# A nanobody against an AraC/XylS-type helix-turn-helix domain

The target comes from a Leptolyngbyaceae protein containing an AraC/XylS-type helix-turn-helix domain. Its site is a largely hydrophobic surface formed by several helices and their connecting loops, and the binder is a 118-residue nanobody.

Target sequence: MQSSLNHIHEALDADLKLADLAAIAGLSPFHLSHQFKQAMGVALYQYVLQQRVERAKQLLQQTNHAIVEIALLCGFNSHSHLSKQFRQATGTTPSAYRAIVQ

Starting nanobody: EVQLVESGGGLVQPGGSLRLSCTASGMIFVSLQMGWYRQAPGNQRELAATIALFGIIKYADSVKGRFTISRDKNTVYLQMNSLKPEDTAVYYCHLIVLTLTLSLRRYWGQGTQVTVSS

Predicted structure:
Amino acid sequence: MQSSLNHIHEALDADLKLADLAAIAGLSPFHLSHQFKQAMGVALYQYVLQQRVERAKQLLQQTNHAIVEIALLCGFNSHSHLSKQFRQATGTTPSAYRAIVQ
Amino acid sequence: EVQLVESGGGLVQPGGSLRLSCTASGMIFVSLQMGWYRQAPGNQRELAATIALFGIIKYADSVKGRFTISRDKNTVYLQMNSLKPEDTAVYYCHLIVLTLTLSLRRYWGQGTQVTVSS
């Protein structure tokens, strides 16, 4: 239930940004999202979240930035948002991950 | 920071051909559009050709059929055939990227001169 509500919010944000991307690409928002899913195998917004987590891993290894700062630099809404997505992707928290890779 | 490196300009006779290239380097999440704009002396910068995500292409009417844009990863090419004196301009590489924070950023090359004269 909680993940479905979060998905709905993320989808609405993606739809707003999707219109801007679609205009640049010369496509409707529907066609852009369809073509992206076909080409990449995942929805655009899911791909964005995956790449944000990968960037967060790099910053956790390479810097001593606070977790909240890393969240904002990667485009997450909050420390909690990063931590939730990071755990879903990696199985651990940002701080635990940092302890291992540093 | 993204850098664009352009090459391929020069002097050519009417009817001749040139191939421009532009390579984007740096931290790039998603390249939404690449292409060229051109500016002749005394004119505003205008679109010549663009290639967007998934291969959607636009050409200015004045170059359609003579110019061909193509893309290989972060490098975009403009093959210019049947060149005319009115194609004389500075050609600027243009890149639009999506950042991880879902912002759009635009980058311009330094420009490369194309001169078509007899």

Numbering runs sequentially along each chain, not by an antibody scheme. All structures and binding outcomes here are computed, and none is measured.

At the start, the nanobody's three binding loops share the site. CDR1 lies against target Leu21, Ile24, Tyr47, Val48 and Gln51. CDR2 covers target Ala25, Leu27, Leu32, Gln35 and Phe36, while CDR3 stretches from target Lys17, Leu21 and Ile24 to Arg52, Arg55 and Gly75. Every mutation is in the nanobody, and each mutant is built from and compared with the baseline, the best design so far.

## The hydrophobic face of the three loops

What does tyrosine in place of Leu98 do to the interaction with the target? It is predicted to loosen it. In the baseline, this CDR3 leucine rests on target Leu21. The mutant cannot be placed reliably, so its contacts are unknown, but a rigid ring may fit poorly there.

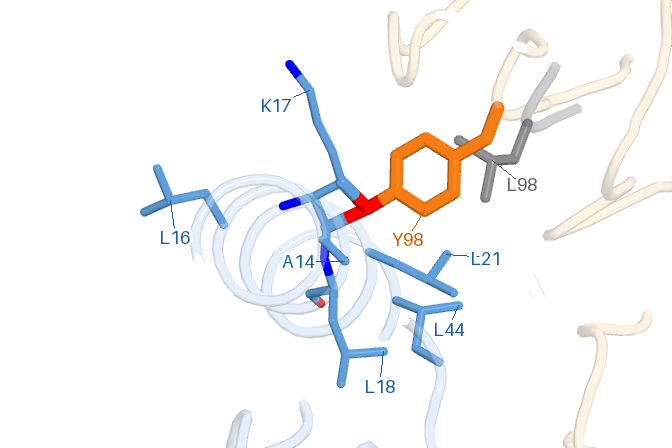
Tyrosine (orange) in place of Leu98 (gray), with target residues including Leu16, Leu21 and Leu44 in blue. Here and below, any dashes link polar atoms that lie close in one sampled model; the text follows the consensus of the predictions, so the two can differ.

Is a mutant with tryptophan in place of Phe54 and isoleucine in place of Leu104 worth synthesizing for tighter binding? No, it is expected to bind worse. Phe54 in CDR2 nestles among target Leu27, Leu32, Gln35 and Phe36, and Leu104 in CDR3 meets target Ile24. No dependable complex emerges. Both replacements are hydrophobic, so shape may be the trouble at either position.

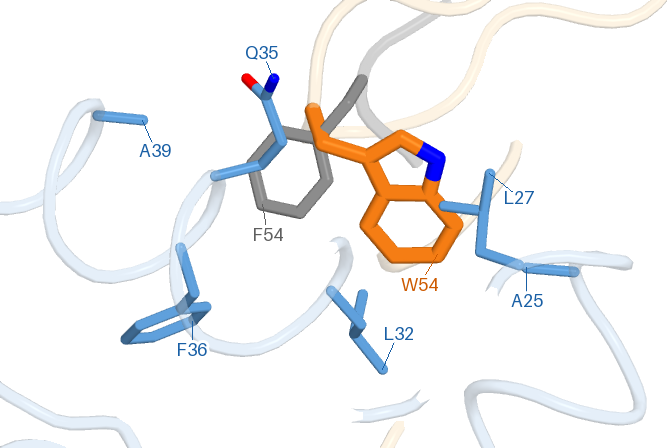
Tryptophan in place of Phe54, beside target Leu27, Leu32, Gln35 and Phe36.

With asparagine in place of Leu53 and phenylalanine in place of Ile56, is the nanobody a weaker or stronger partner? Far weaker, the prediction suggests. In CDR2, Leu53 only grazes target Ala25 and Leu32, while Ile56 leans on target Leu27. The mutant's placement is uncertain, and the effects of added polarity and added bulk cannot be separated.

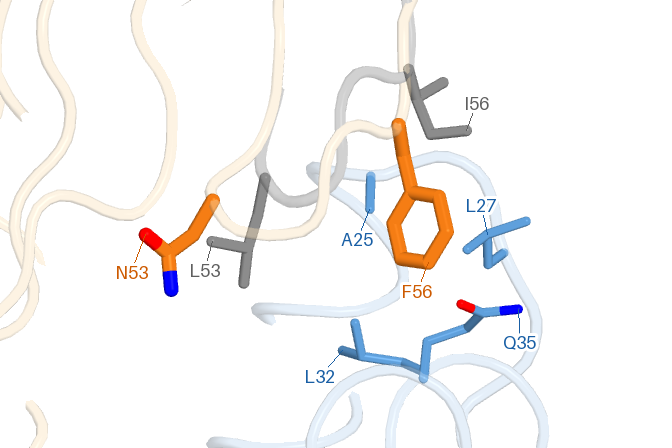
Asparagine in place of Leu53 and phenylalanine in place of Ile56, near target Ala25, Leu27 and Leu32.

Would tyrosine in place of Leu53 and valine in place of Leu98 make a stronger or weaker binder? Much weaker, as modelled, with no settled position on the target. Valine may fall short of target Leu21, which Leu98 reaches, or tyrosine may crowd a spot where Leu53 makes only light contact.

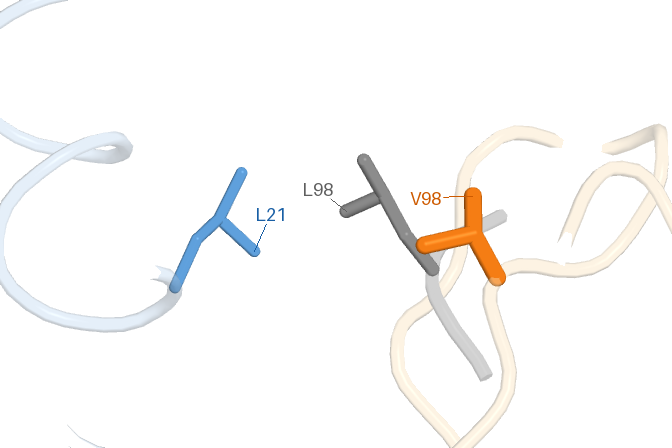
Valine in place of Leu98, laid onto the baseline pose beside target Leu21.

How does glutamate in place of Met27 affect the interaction? The computed interaction loosens. Met27 in CDR1 just brushes target Arg55, so a salt bridge might seem within reach. The mutant yields no trustworthy structure to support that idea, and so faint an original contact does not explain the loss.

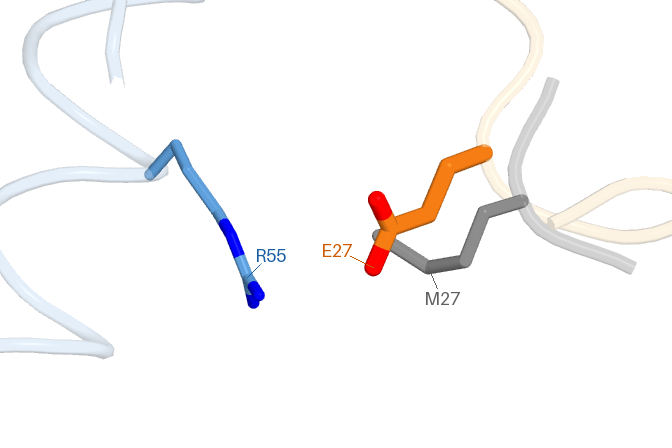
Glutamate in place of Met27, with target Arg55.

Is phenylalanine in place of Leu104 worth making for a tighter hold? No, predicted binding is far worse. Leucine sits against target Ile24, whereas the mutant finds no convincing fit. This lone mutation suggests that hydrophobicity is not enough here, and that the position prefers leucine's shape.

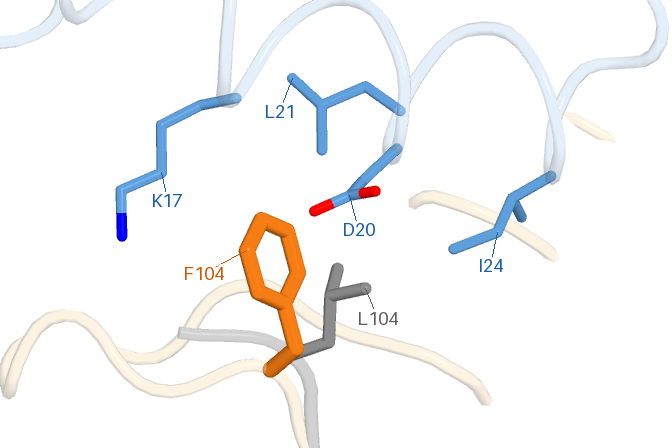
Phenylalanine in place of Leu104, overlaid on the baseline pose near target Asp20, Leu21 and Ile24.

Does leucine in place of Ile96 give the target a weaker or stronger partner? Weaker, it appears from the model. Ile96 in CDR3 also touches target Ile24, and the new contacts are unresolved. The two side chains are equal in size, so isoleucine's branch close to the backbone may be what matters.

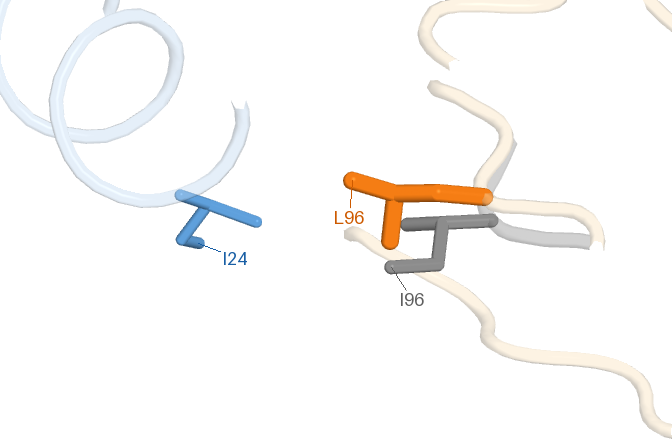
Leucine in place of Ile96, next to target Ile24.

With aspartate in place of the nanobody's Leu32 and arginine in place of Leu104, would you call the result stronger or weaker? Far weaker, by prediction. The first leucine covers target Leu21 and Ile24, and the second adjoins Ile24. No clear binding mode remains, plausibly because burying charges against this nonpolar patch strips them of water. The starting design is still the baseline.

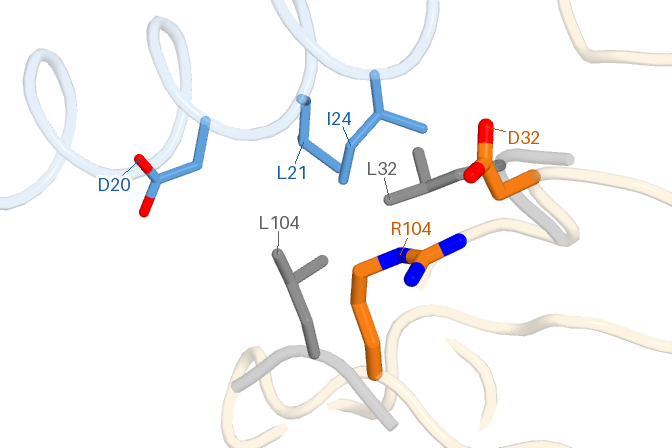
Aspartate in place of nanobody Leu32 and arginine in place of Leu104, near target Asp20, Leu21 and Ile24.

## Contacts with the target's loops

What does arginine in place of Thr101 do to the interaction? It tightens the modelled interaction. Threonine in CDR3 simply lies against target Gly75. Arginine keeps that contact and adds a hydrogen bond to the backbone of target Leu72, probably because its long side chain can deliver a donor beyond threonine's reach. Arg101 joins the baseline.

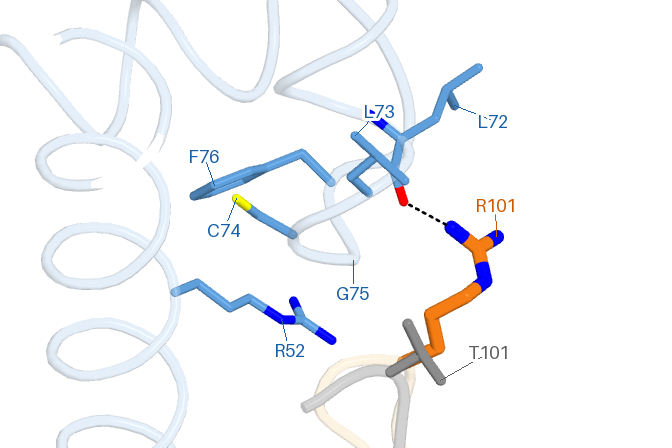
Arginine in place of Thr101, with target Arg52, Leu72, Cys74 and Gly75.

Does threonine in place of Ile56 merit synthesis if the goal is tighter binding? Likely yes, since predicted binding improves. Isoleucine's contact with target Leu27 gives way to a hydrogen bond with the backbone of target Ala25. Threonine is similarly branched but smaller, and its hydroxyl seems to suit the accessible backbone here. Thr56 is carried forward with Arg101.

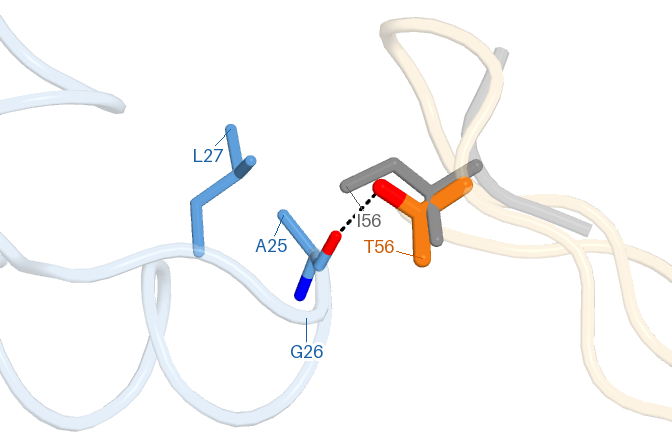
Threonine in place of Ile56, beside target Ala25, Gly26 and Leu27.

## The CDR3 leucines and the CDR2 patch

Is the mutant with tyrosine in place of Leu98 and glutamate in place of Leu102 a weaker or stronger partner? Much weaker, according to the computation. Leu98 contacts target Leu21, while Leu102 touches target Lys17 and Val48 and bonds to Lys17 through its own backbone. The mutant has no reliable placement. Tyr98 is already unfavorable alone, and a charge near target Val48 may add to the cost.

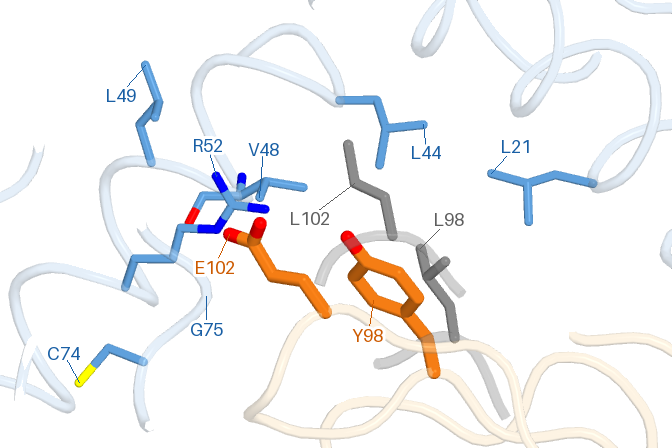
Tyrosine in place of Leu98 and glutamate in place of Leu102, laid onto the baseline pose near target Leu21, Val48 and Arg52.

Would arginine in place of Leu98 and tyrosine in place of Leu102 leave the binder stronger or weaker? Far weaker, in the prediction. What becomes of the leucines' contacts with target Leu21, Lys17 and Val48 is unclear. A charge beside target Leu21 could account for the loss, so this mutant says little about an aromatic ring at position 102.

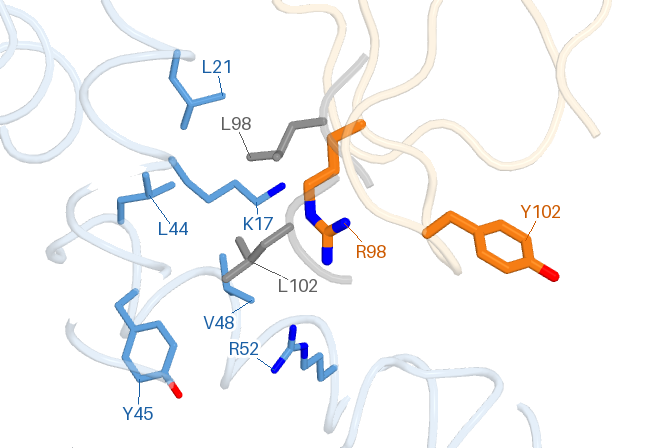
Arginine in place of Leu98 and tyrosine in place of Leu102, overlaid on the baseline pose with target Leu21, Tyr45 and Val48.

What does phenylalanine in place of Leu104 do now that the baseline carries Arg101 and Thr56? It again loosens the predicted interaction greatly. Leucine's contact with target Ile24 is exchanged for an uncertain arrangement, and the two added hydrogen bonds apparently cannot compensate.

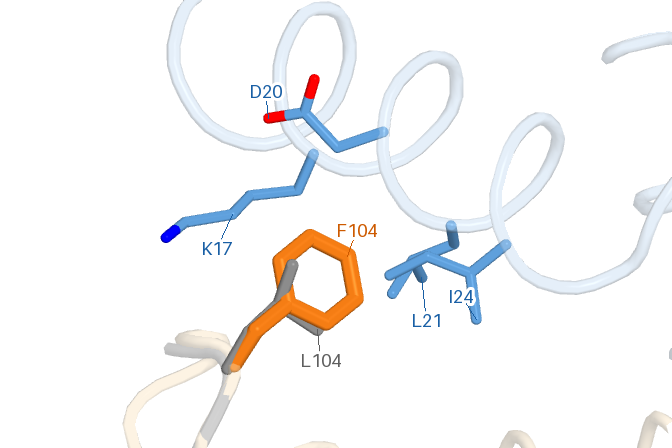
Phenylalanine in place of Leu104, set on the baseline pose beside target Lys17, Leu21 and Ile24.

Are tyrosine in place of Phe54 and histidine in place of Leu104 worth making together? No, the mutant is expected to bind worse. Tyr54 keeps target Leu32, Gln35 and Phe36 but loses Ala39, which Phe54 reaches in this baseline. His104 still meets target Ile24.

Elsewhere, Thr56 loses its hydrogen bond to target Ala25, Leu100 leaves target Arg55, and the backbone bond to target Lys17 passes from Leu102 to Arg101. One or both polar rings may shift how the nanobody sits.

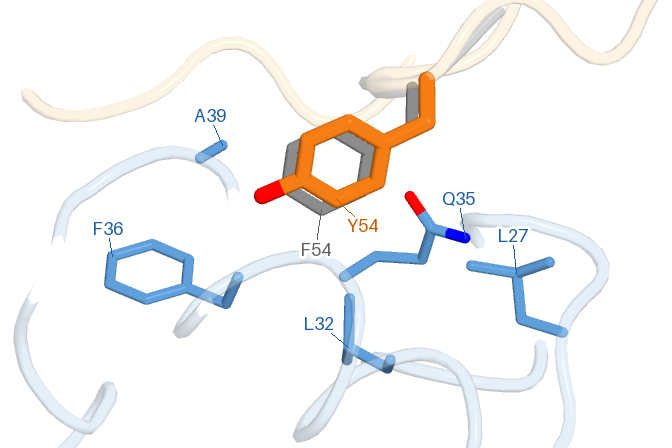
Tyrosine in place of Phe54, among target Leu32, Gln35, Phe36 and Ala39.

Do isoleucine in place of Thr56 and glycine in place of Leu102 make a weaker or stronger partner? Far weaker, the model indicates, with no well-defined complex. The reversion removes the hydroxyl available to the backbone of target Ala25. Glycine leaves no side chain for target Lys17 and Val48, and may also make CDR3 too flexible.

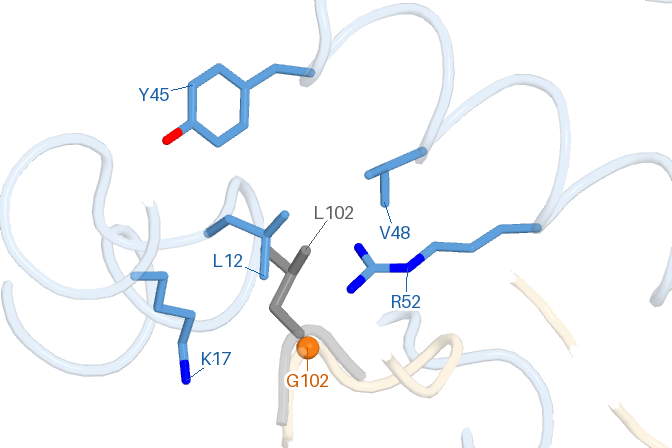
Glycine in place of Leu102, near target Lys17, Tyr45 and Val48.

With isoleucine in place of Leu98 and glutamate in place of Leu100, would you call the binder stronger or weaker? Much weaker, as computed. Leu98 meets target Leu21, and Leu100 lies along target Gln51, Arg52 and Arg55, its backbone bonded to Arg52. The new contacts are undetermined. Arginines offer nonpolar stems as well as charges, so leucine may suit them better than glutamate does, though Ile98 could also be responsible.

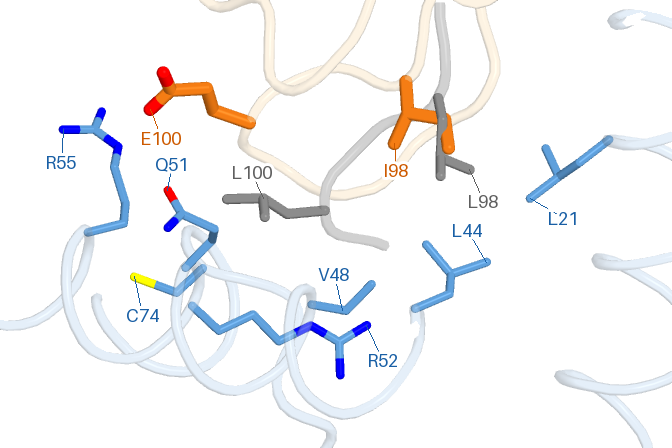
Isoleucine in place of Leu98 and glutamate in place of Leu100, laid onto the baseline pose with target Leu21, Arg52 and Arg55.

## CDR1 and its neighboring loops

What do tyrosine in place of Phe29 and asparagine in place of Leu102 do to the interaction? They are predicted to loosen it sharply. Phe29 presses against target Tyr47, Val48 and Gln51, and Leu102 shares Val48. The mutant lacks a credible pose, perhaps because both mutations bring polar groups toward that valine. The baseline stays unchanged.

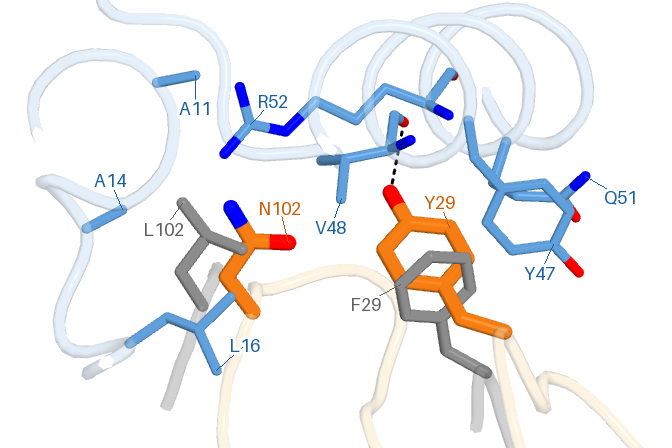
Tyrosine in place of Phe29 and asparagine in place of Leu102, near target Leu16, Tyr47, Val48 and Gln51.

Is a mutant with asparagine in place of Ser31 and isoleucine in place of Leu53 worth synthesizing? Probably yes, as modelled binding is stronger. Neither original residue touches the target steadily in this baseline. Nor does Asn31, and Ile53 only skims target Ala25. Meanwhile Leu104 gains target Leu16, and Leu102 loses its backbone bond to target Lys17. These contacts do not readily explain the gain. Both mutations enter the baseline.

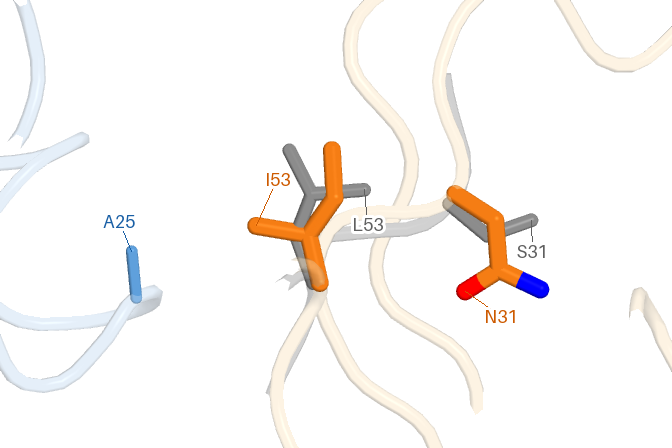
Asparagine in place of Ser31 and isoleucine in place of Leu53, with target Ala25.

With leucine in place of Phe29 and tryptophan in place of Leu102, is the nanobody a weaker or stronger partner? Stronger, the prediction suggests. Leu29 retains target Tyr47, Val48 and Gln51. Whereas Leu102 now touches only target Val48, Trp102 spans Leu16, Leu21, Leu44, Tyr45 and Val48 and hydrogen-bonds to the backbone of Leu16. Nanobody Val30 gains target Phe36 and Tyr47, while Arg101 leaves target Gly75.

Tryptophan's broad ring and NH donor plausibly suit a hydrophobic hollow edged by backbone, but the gain belongs to the pair of mutations. Both are kept.

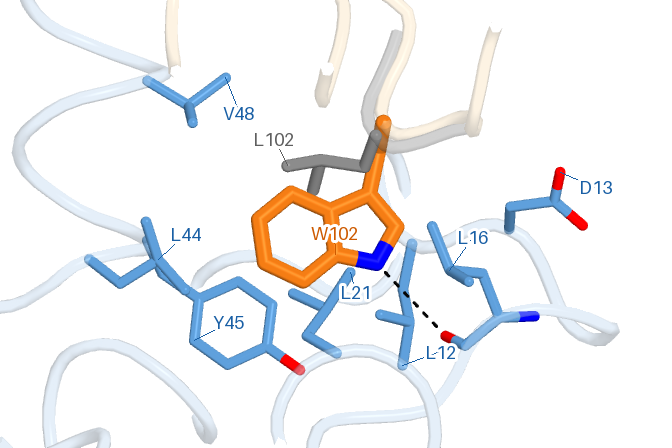
Tryptophan in place of Leu102, among target Leu16, Leu21, Leu44, Tyr45 and Val48.

## The whole interface

This last baseline is the best design overall and is predicted to bind far better than the start. Its new residues are Leu29, Asn31, Ile53, Thr56, Arg101 and Trp102, and its interface is modelled with confidence.

Final nanobody: EVQLVESGGGLVQPGGSLRLSCTASGMILVNLQMGWYRQAPGNQRELAATIAIFGTIKYADSVKGRFTISRDKNTVYLQMNSLKPEDTAVYYCHLIVLTLRWSLRRYWGQGTQVTVSS

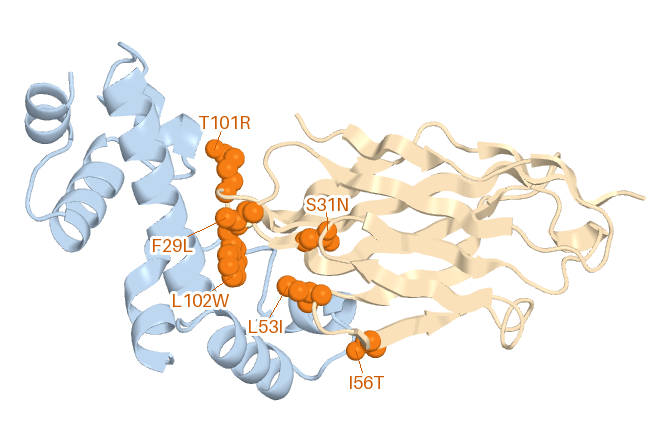
The final complex, with the target pale blue, the nanobody pale orange and side chains that differ from the start as orange spheres.

The predictions favor closely fitted aliphatic side chains over target Leu21 and Ile24, supplied by nanobody Leu32, Ile96, Leu98 and Leu104. They also favor Phe54 in the patch around target Phe36, and Leu100 along target Gln51, Arg52 and Arg55. Around target Val48, the preferred combination is a nonpolar Leu29 with a large aromatic Trp102.

Polar groups are favored where they reach the target's backbone, as nanobody Gln33 does at Ile24 and Thr56 does at Ala25 and Gly26. Arg101 improves predicted binding when introduced, although it is not among the final design's steady contacts.

The predictions argue against an aromatic ring in place of Leu98 or Leu104, leucine in place of Ile96, and glutamate in place of Met27. Paired mutations also caution against charges on the hydrophobic face and against small side chains at position 102. Above all, they favor preserving shape around target Ile24, where even a swap between isomers is computed to weaken binding.